Client: Which surface does this nanobody cover on its target, methylated-DNA--[protein]-cysteine S-methyltransferase from Alcaligenaceae?

The target is: MHLDYDFLSSKLGLILLATQHNTLCWLSLGEDKTVLLDELQQQYPRAVLQQNSLLNPIYAQALQQYFADATIPASLPLAPLGTPWQQRIWQELRKIPSGQHLSYSGLAERCGKPKAARAAASACAQNPISLFIPCHRIIAKSGALGGYRWGLDKKQWLLNWEKKDRA

The starting nanobody is: EVQLVESGGGLVQPGGSLRLSCAASGRGFSTYIMGWFRQAPGKGRELVASIYPNGMLSYYPDSVEGRFTISRDNAKRMVYLQMNSLRAEDTAVYYCAAGSSGTTREGFYYWGQGTQVTVSS

Predicted structure:
């Protein structure tokens, strides 16, 4: 198994992108390249990781669009690896518009399992493709941020960015 | 069409720092990906940094990892390259460029005349 990866620098720190067969399967955020690559390798223990500056440009273009107006191109091809339940949760996450949010129980209900809020939260925590699968848009009914795989400061930044008046 | 004029090159000792500037004129600056390339004698032009139009996303090849920082000021139509921890192998003519690709020379359409950076003890 071969994964191509590369890094971009952003307001959120480093962005690690990884593709298999030219389709994005991983996007993580952090401050240290070694830590980010170790996390990717732990997710794909048998993968050969190759840095590739020609990584499919549609994903860098999508990131530029997000950092310009908080929107993601419709139908951006993503290939996250996960269980059928995780895939269902991630598909529903992609339907939440920028600037809006759901609770974990609301997400579970949309996935047909209204009593599975903890399982929905676990699937959000395992989201392999940050930003494009917008698990940062799930917050508690109380208004509390809850968790975010890459840190609550980044979650808060994303939520504020998506609510910014763009006049 | 955009015109680009680099400045800030010069002679610096190893371990030193230098800041290059690129002034842009003409239309469309804020829509271009901007980049810095360098060319050592007898070699091709090599991308050393690029920055996307809103300034929030940038790219660096491993050869300058952690040492160079690109930035832009769209209101002033300026692009900057902060170069730290300079080494002899950073000696080159540095070019400012504008285009539509963040990683390839072929995606850059407009070029400045270049500014010489020499790292020598």
């Amino acid at each position: 198994m071969h994964l191509d990866y590369d890094f971009l620098s952003s307001k959120l720190g480093l962005i690690l992108l990884a593709t298999q067969h030219n389709t994005l399967c991983w996007l993580s955020l952090g401050e240290d390249k070694t830590v980010l690559l170790d996390e990717l390798q732990q997710q794909y223990p048998r993968a050969v990781l190759q840095q590739n500056s020609l990584l499919n440009p549609i994903y860098a273009q999508a990131l530029q669009q997000y950092f310009a107006d908080a929107t993601i191109p419709a139908s951006l091809p993503l290939a996250p690896l996960g269980t059928p339940w995780q895939q269902r949760i991630w598909q529903e996450l992609r339907k939440i518009p920028s600037g809006q949010h759901l609770s974990y129980s609301g997400l579970a209900e949309r996935c047909g399992k209204p009593k599975a809020a903890r399982a929905a939260a676990s699937a959000c925590a395992q989201n392999p493709i940050s930003l494009f699968i917008p698990c940062h848009r799930i917050i508690a009914k109380s208004g509390a941020l809850g968790g975010y795989r890459w840190g609550l400061d980044k979650k808060q930044w994303l939520l504020n960015w998506e609510k910014k008046d763009r006049a | 069409e955009v015109q680009l004029v680099e400045s800030g090159g010069g002679l610096v000792q190893p371990g030193g720092s230098l800041r290059l500037s690129c002034a842009a004129s003409g239309r469309g600056f804020s829509t271009y990906i901007m980049g810095w390339f360098r060319q050592a004698p007898g070699k091709g032009r090599e991308l050393v940094a690029s920055i996307y139009p809103n300034g929030m996303l940038s790219y660096y090849p491993d050869s300058v990892e952690g040492r160079f920082t690109i930035s832009r000021d769209n209101a002033k139509r300026m692009v900057y390259l902060q170069m730290n921890s300079l080494r002899a192998e950073d000696t080159a003519v540095y070019y400012c460029a504008a285009g539509s690709s963040g990683t390839t020379r072929e995606g850059f359409y407009y070029w400045g005349q270049g500014t010489q950076v020499t790292v020598s003890s």

Consultant: It covers a strand and a neighbouring helix. Numbering each chain sequentially, rather than by an antibody scheme, CDR2 runs along the target's D6, L8 and S9 and rests against its helical A60, L63, Q64 and F67. The framework's D62 and E65 form salt bridges with target K33, while CDR3 reaches target S53 and L54. All structures and outcomes here are computed, not measured, with each design judged at its predicted interface.

Client: Swaps are always in the nanobody, and each step is compared with the working design, the best so far. What does G107R do in CDR3, where the glycine has no steady contact?

Consultant: It scores far below the starting design, and no reliable binding pose emerges. The contacts don't explain why.

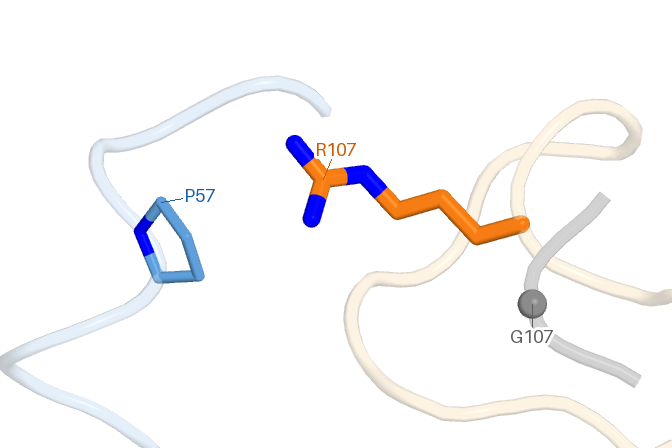
G107R near target P57, with the old side chain gray, the new one orange and target residues blue, as in all the close-ups. Each close-up shows one of several predicted models, with close polar atoms joined by dashes; only those that persist from model to model count as bonds in the text.

Client: What about Y52I with T104G? Y52 in CDR2 lies against target A60 and Q64, and T104 in CDR3 against target L54.

Consultant: The modelled interface improves, so this becomes the working design. I52 meets target Q64 and F67, while G104 has no steady partner. The nanobody's D62 gains contact with target Q51, and its T103 loses a hydrogen bond to the backbone of target S53. Isoleucine may suit the hydrophobic F67 ring, but neither swap can be credited alone.

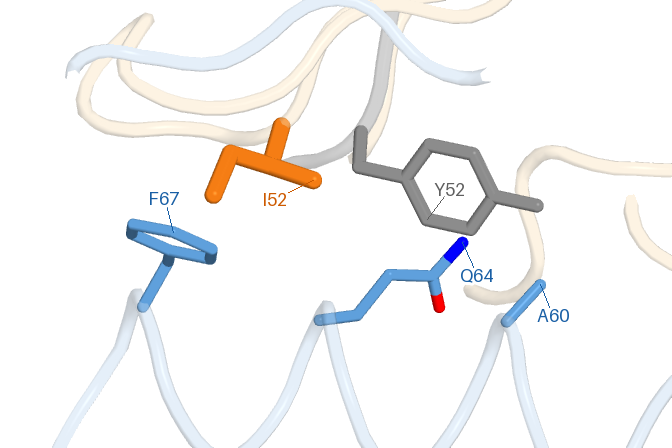
Y52I with target A60, Q64 and F67.

Client: And M56V? This CDR2 methionine now shares a backbone hydrogen bond with target K11 and nestles against K11, F67, W157 and W161.

Consultant: Predicted affinity decreases sharply, with no dependable pose. Methionine's long, flexible chain probably fits among those aromatic rings in a way that short, branched valine cannot.

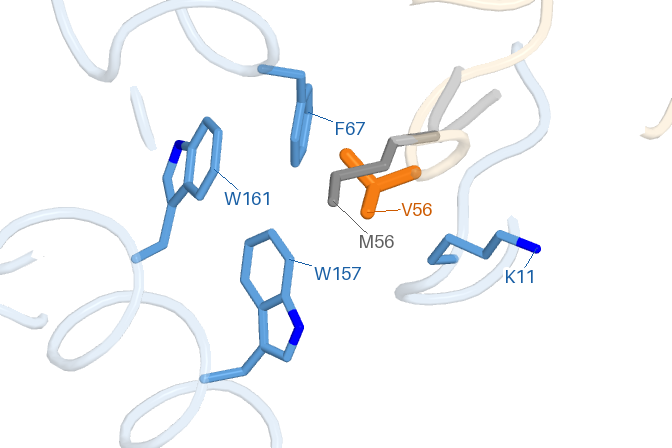
M56V with target K11, F67, W157 and W161.

Client: Its neighbour L57 touches target L8, S10, L63, Q64 and F67. How does L57I fare?

Consultant: It comes out far behind, and the prediction cannot place it with confidence. Isoleucine is just as large and hydrophobic but branches closer to the backbone, so shape seems to matter between the target's strand and helix.

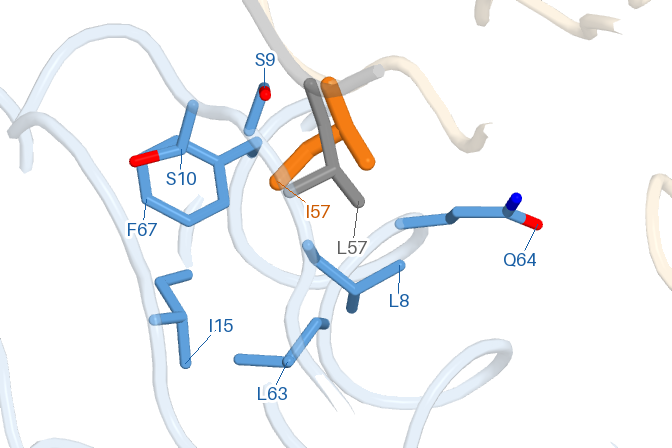
L57I with target L8, S10, L63, Q64 and F67.

Client: Take N54Q, S58I and S100A together. In CDR2, N54 hydrogen-bonds to the backbone of target F67, and S58 pairs backbone to backbone with target S9. S100 in CDR3 has no steady contact.

Consultant: The modelled interface deteriorates badly, leaving the pose uncertain. Glutamine might overreach asparagine's bond, or isoleucine might crowd the strand pairing, but the effects can't be separated.

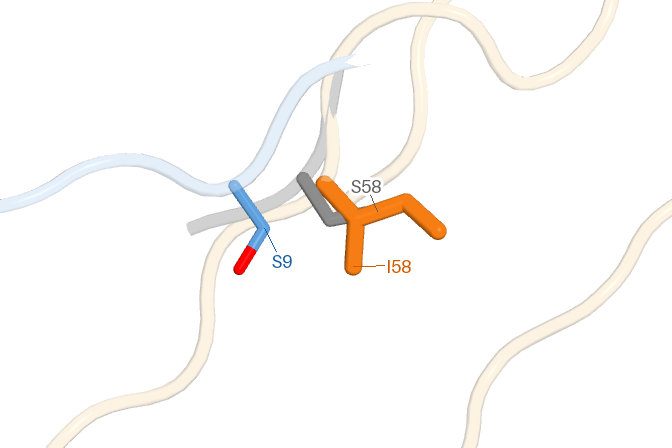
S58I with target S9.

Client: Would M56W change things, given methionine's place against target K11, F67, W157 and W161?

Consultant: It scores far below the working design. Tryptophan keeps all those partners and the backbone bond, so the contacts alone don't account for it. Perhaps a rigid, bulky ring fits less comfortably than a chain that can bend.

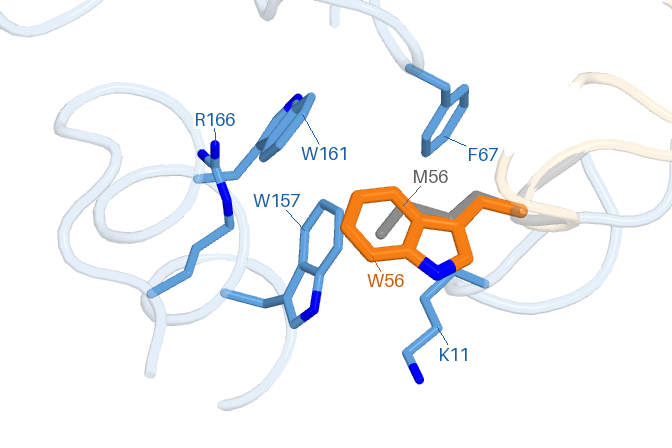
M56W with target K11, F67, W157, W161 and R166.

Client: Y59 in CDR2 hydrogen-bonds to target D6 and leans on D6 and L8. What happens with Y59F?

Consultant: There is a large decrease in predicted affinity. Phenylalanine only grazes target D6, F7, L8 and S53, and the hydrogen bond is gone. Since only the hydroxyl is removed, its bond to the aspartate probably holds the ring in place.

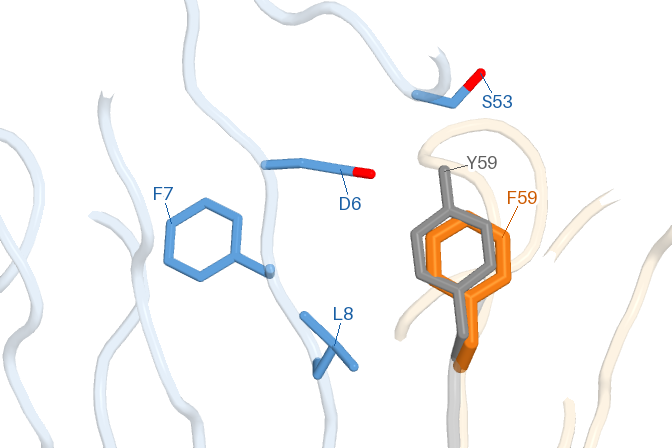
Y59F with target D6, F7, L8 and S53.

Client: How about L57V, where leucine spans target L8, S10, L63, Q64 and F67?

Consultant: That falls far behind in the prediction, without a trustworthy pose. Valine shares isoleucine's early branch and is smaller, so it likely cannot fill the space as leucine does.

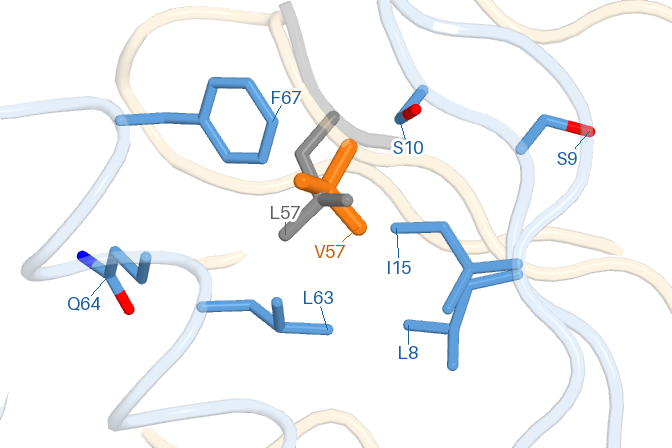
L57V with target L8, S10, L63, Q64 and F67.

Client: Suppose I33Q, I52P and Y59V go in together. I33 in CDR1 brushes target Q64, I52 sits against Q64 and F67, and Y59 holds D6 and L8.

Consultant: The variant scores far lower and has no convincing pose. Losing the tyrosine hydroxyl could be enough, judging by Y59F, though proline may also distort CDR2.

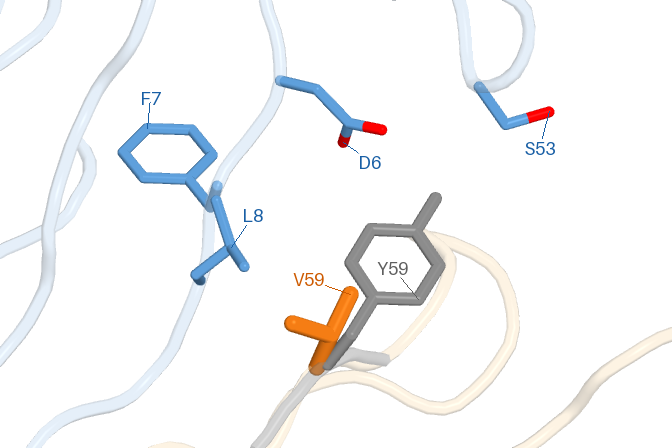
Y59V, laid onto the earlier design's pose, with target D6, F7, L8 and S53.

Client: What of S100T, G102A and G107R, all in CDR3? G102 skims target Q64, and the other two have no steady partners.

Consultant: Predicted affinity increases, and all three carry forward. T100 and A102 each hydrogen-bond to target Q64 through their backbones, and A102 also rests against it, while I52's contact with Q64 fades. The swaps may steady the loop in a shape that presents its backbone to the glutamine, though none is isolated. R107 has no steady contact, and its poor showing alone evidently depends on context.

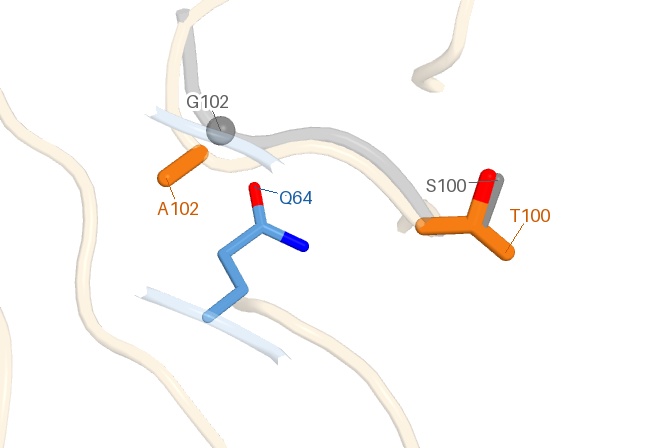
G102A and S100T with target Q64.

Client: Now consider L57N with Y59Q. L57 lies among target L8, S10, L63, Q64 and F67, and Y59 bonds to D6 and touches L8.

Consultant: The modelled interface deteriorates severely, and no pose is dependable. Asparagine brings a polar amide to a largely hydrophobic patch, and glutamine lacks tyrosine's ring and reach. Either could be responsible.

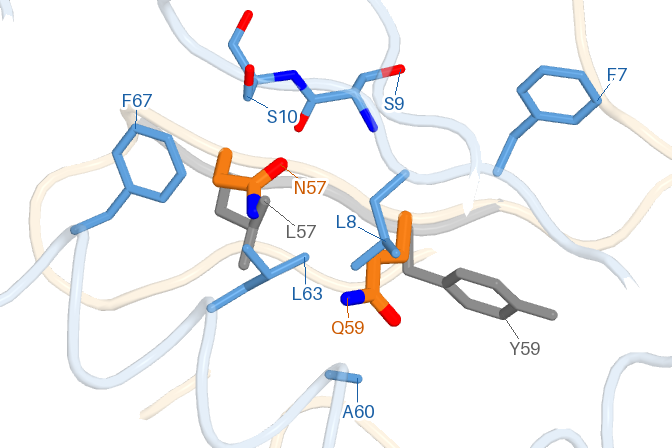
L57N and Y59Q, laid onto the earlier design's pose, with target L8, S9, L63 and F67.

Client: And S101N with A102H? S101 in CDR3 lightly touches target Q61 and Q64, while A102 bonds to Q64 and rests on it.

Consultant: The pair comes out behind in the prediction. N101 gains a hydrogen bond and contact with Q64, and I52 meets it again. But H102 merely grazes Q61, the backbone bonds from positions 100 and 102 vanish, and I33 loses the contact it now makes with Q64. The new bond apparently doesn't repay the disturbance.

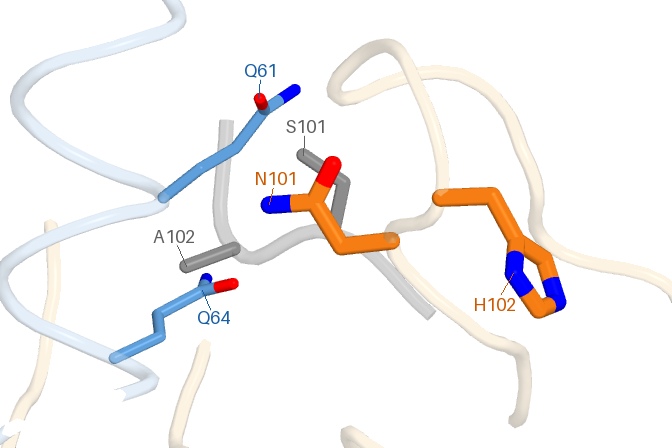
S101N and A102H with target Q61 and Q64.

Client: What does S101R do alone, replacing that light touch on target Q61 and Q64?

Consultant: It scores below the working design. Arginine hardly reaches Q64, and again T100's bond and I33's contact with it disappear. A larger residue here may shift the loop.

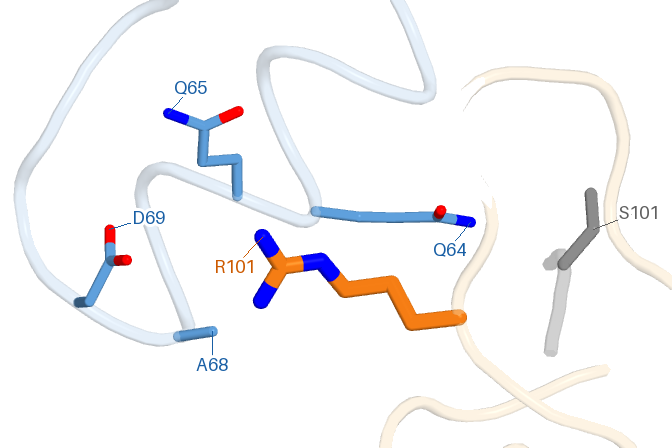
S101R, with the old binder laid onto the new pose, near target Q64, Q65, A68 and D69.

Client: How do I33Y, S58T and T100Y fare together? I33 rests on target Q64, T100's backbone bonds to it, and S58 pairs with target S9.

Consultant: Predicted affinity decreases steeply, and the nanobody has no well-defined placement. The tyrosines may crowd Q64, or threonine's branch may upset the strand pairing. The cause stays open.

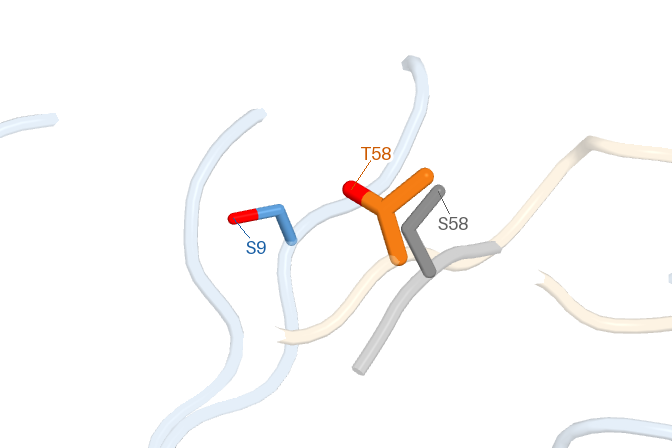
S58T with target S9.

Client: Take I52Y, M56I and S58T. I52 now only brushes target Q64 and F67, M56 sits against K11, F67, W157 and W161, and S58 pairs with S9.

Consultant: This scores far lower, again with no reliable pose. Tyrosine is the starting residue at 52, so I suspect the branched residues at 56 and 58 more, especially after M56V, but that is an inference.

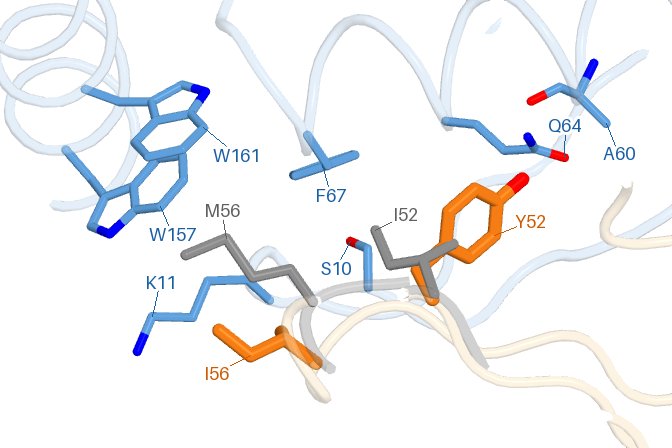
M56I and I52Y, laid onto the earlier design's pose, with target K11, Q64, F67, W157 and W161.

Client: What about A102T, where alanine touches target Q64 and bonds to it through the backbone?

Consultant: The prediction is about level, so A102 stays. Threonine keeps both interactions. A backbone bond needs no particular side chain, and this modest enlargement seems to fit.

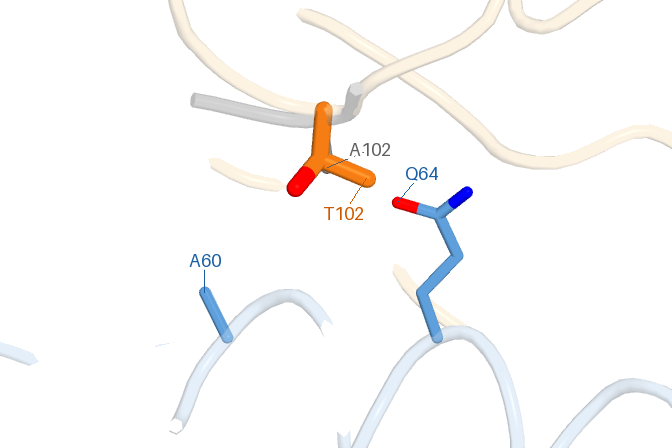
A102T with target A60 and Q64.

Client: T100 also gives target Q64 a backbone hydrogen bond. What does T100Q do?

Consultant: The modelled interface deteriorates. Q100 has no steady contact, and I33 slips off Q64 too. Threonine may help shape the loop so that its backbone faces the target.

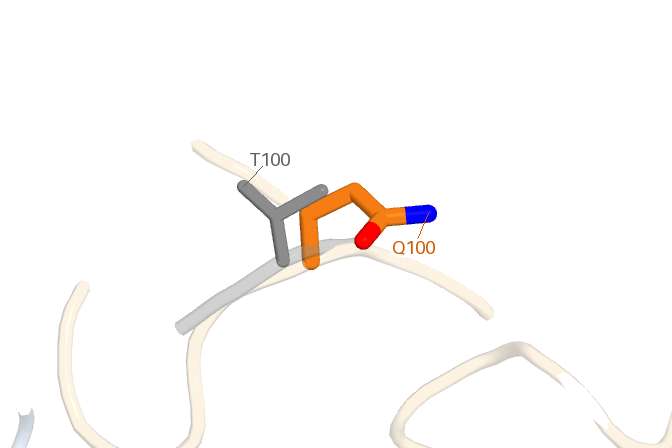
T100Q, with no target residue close enough to be drawn.

Client: And I33V, where the CDR1 isoleucine rests on target Q64?

Consultant: It comes out ahead in the prediction and joins the working design. V33 only grazes Q64, but I52 regains contact with it, and the nanobody's T103 settles against target A60. Removing a methyl group may let the neighbouring loops sit closer.

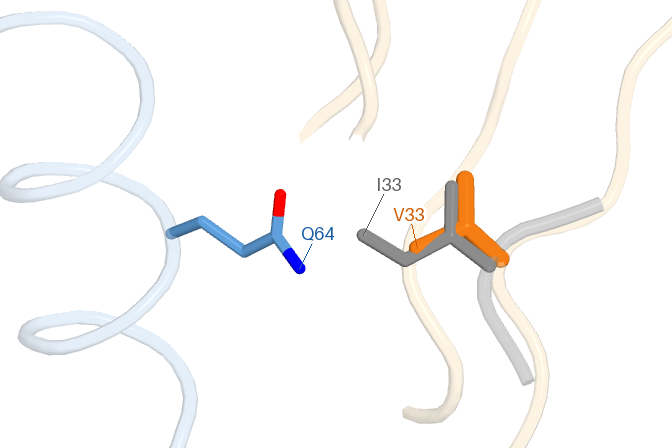
I33V with target Q64.

Client: Which design is best overall?

Consultant: That one, carrying I33V, Y52I, S100T, G102A, T104G and G107R. It scores far above the start, with a confidently predicted interface.

Its sequence is: EVQLVESGGGLVQPGGSLRLSCAASGRGFSTYVMGWFRQAPGKGRELVASIIPNGMLSYYPDSVEGRFTISRDNAKRMVYLQMNSLRAEDTAVYYCAAGTSATGRERFYYWGQGTQVTVSS

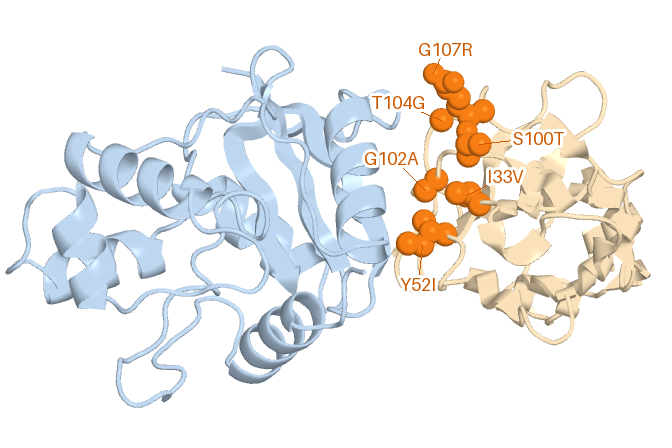
The whole final complex, with the target pale blue, the binder pale orange and side chains that differ from the start as orange spheres.

Client: So what does this target want from a binder?

Consultant: The predictions favor an intact CDR2 core: flexible M56 against target F67, W157 and W161, L57 between strand and helix, and Y59 with its hydroxyl on target D6. The nanobody's N54 and S58 supply hydrogen bonds to the target backbone, though neither is tested alone, and its acidic D62 and E65 pair with target K33.

Around target Q64, they favor compact side chains: valine at 33, isoleucine at 52, threonine at 100, serine at 101, and alanine or threonine at 102, leaving the CDR3 backbone free to bond. They argue against bulk in that stretch of CDR3, branching near the backbone at 56 or 57, tryptophan at 56, and losing the hydroxyl at 59.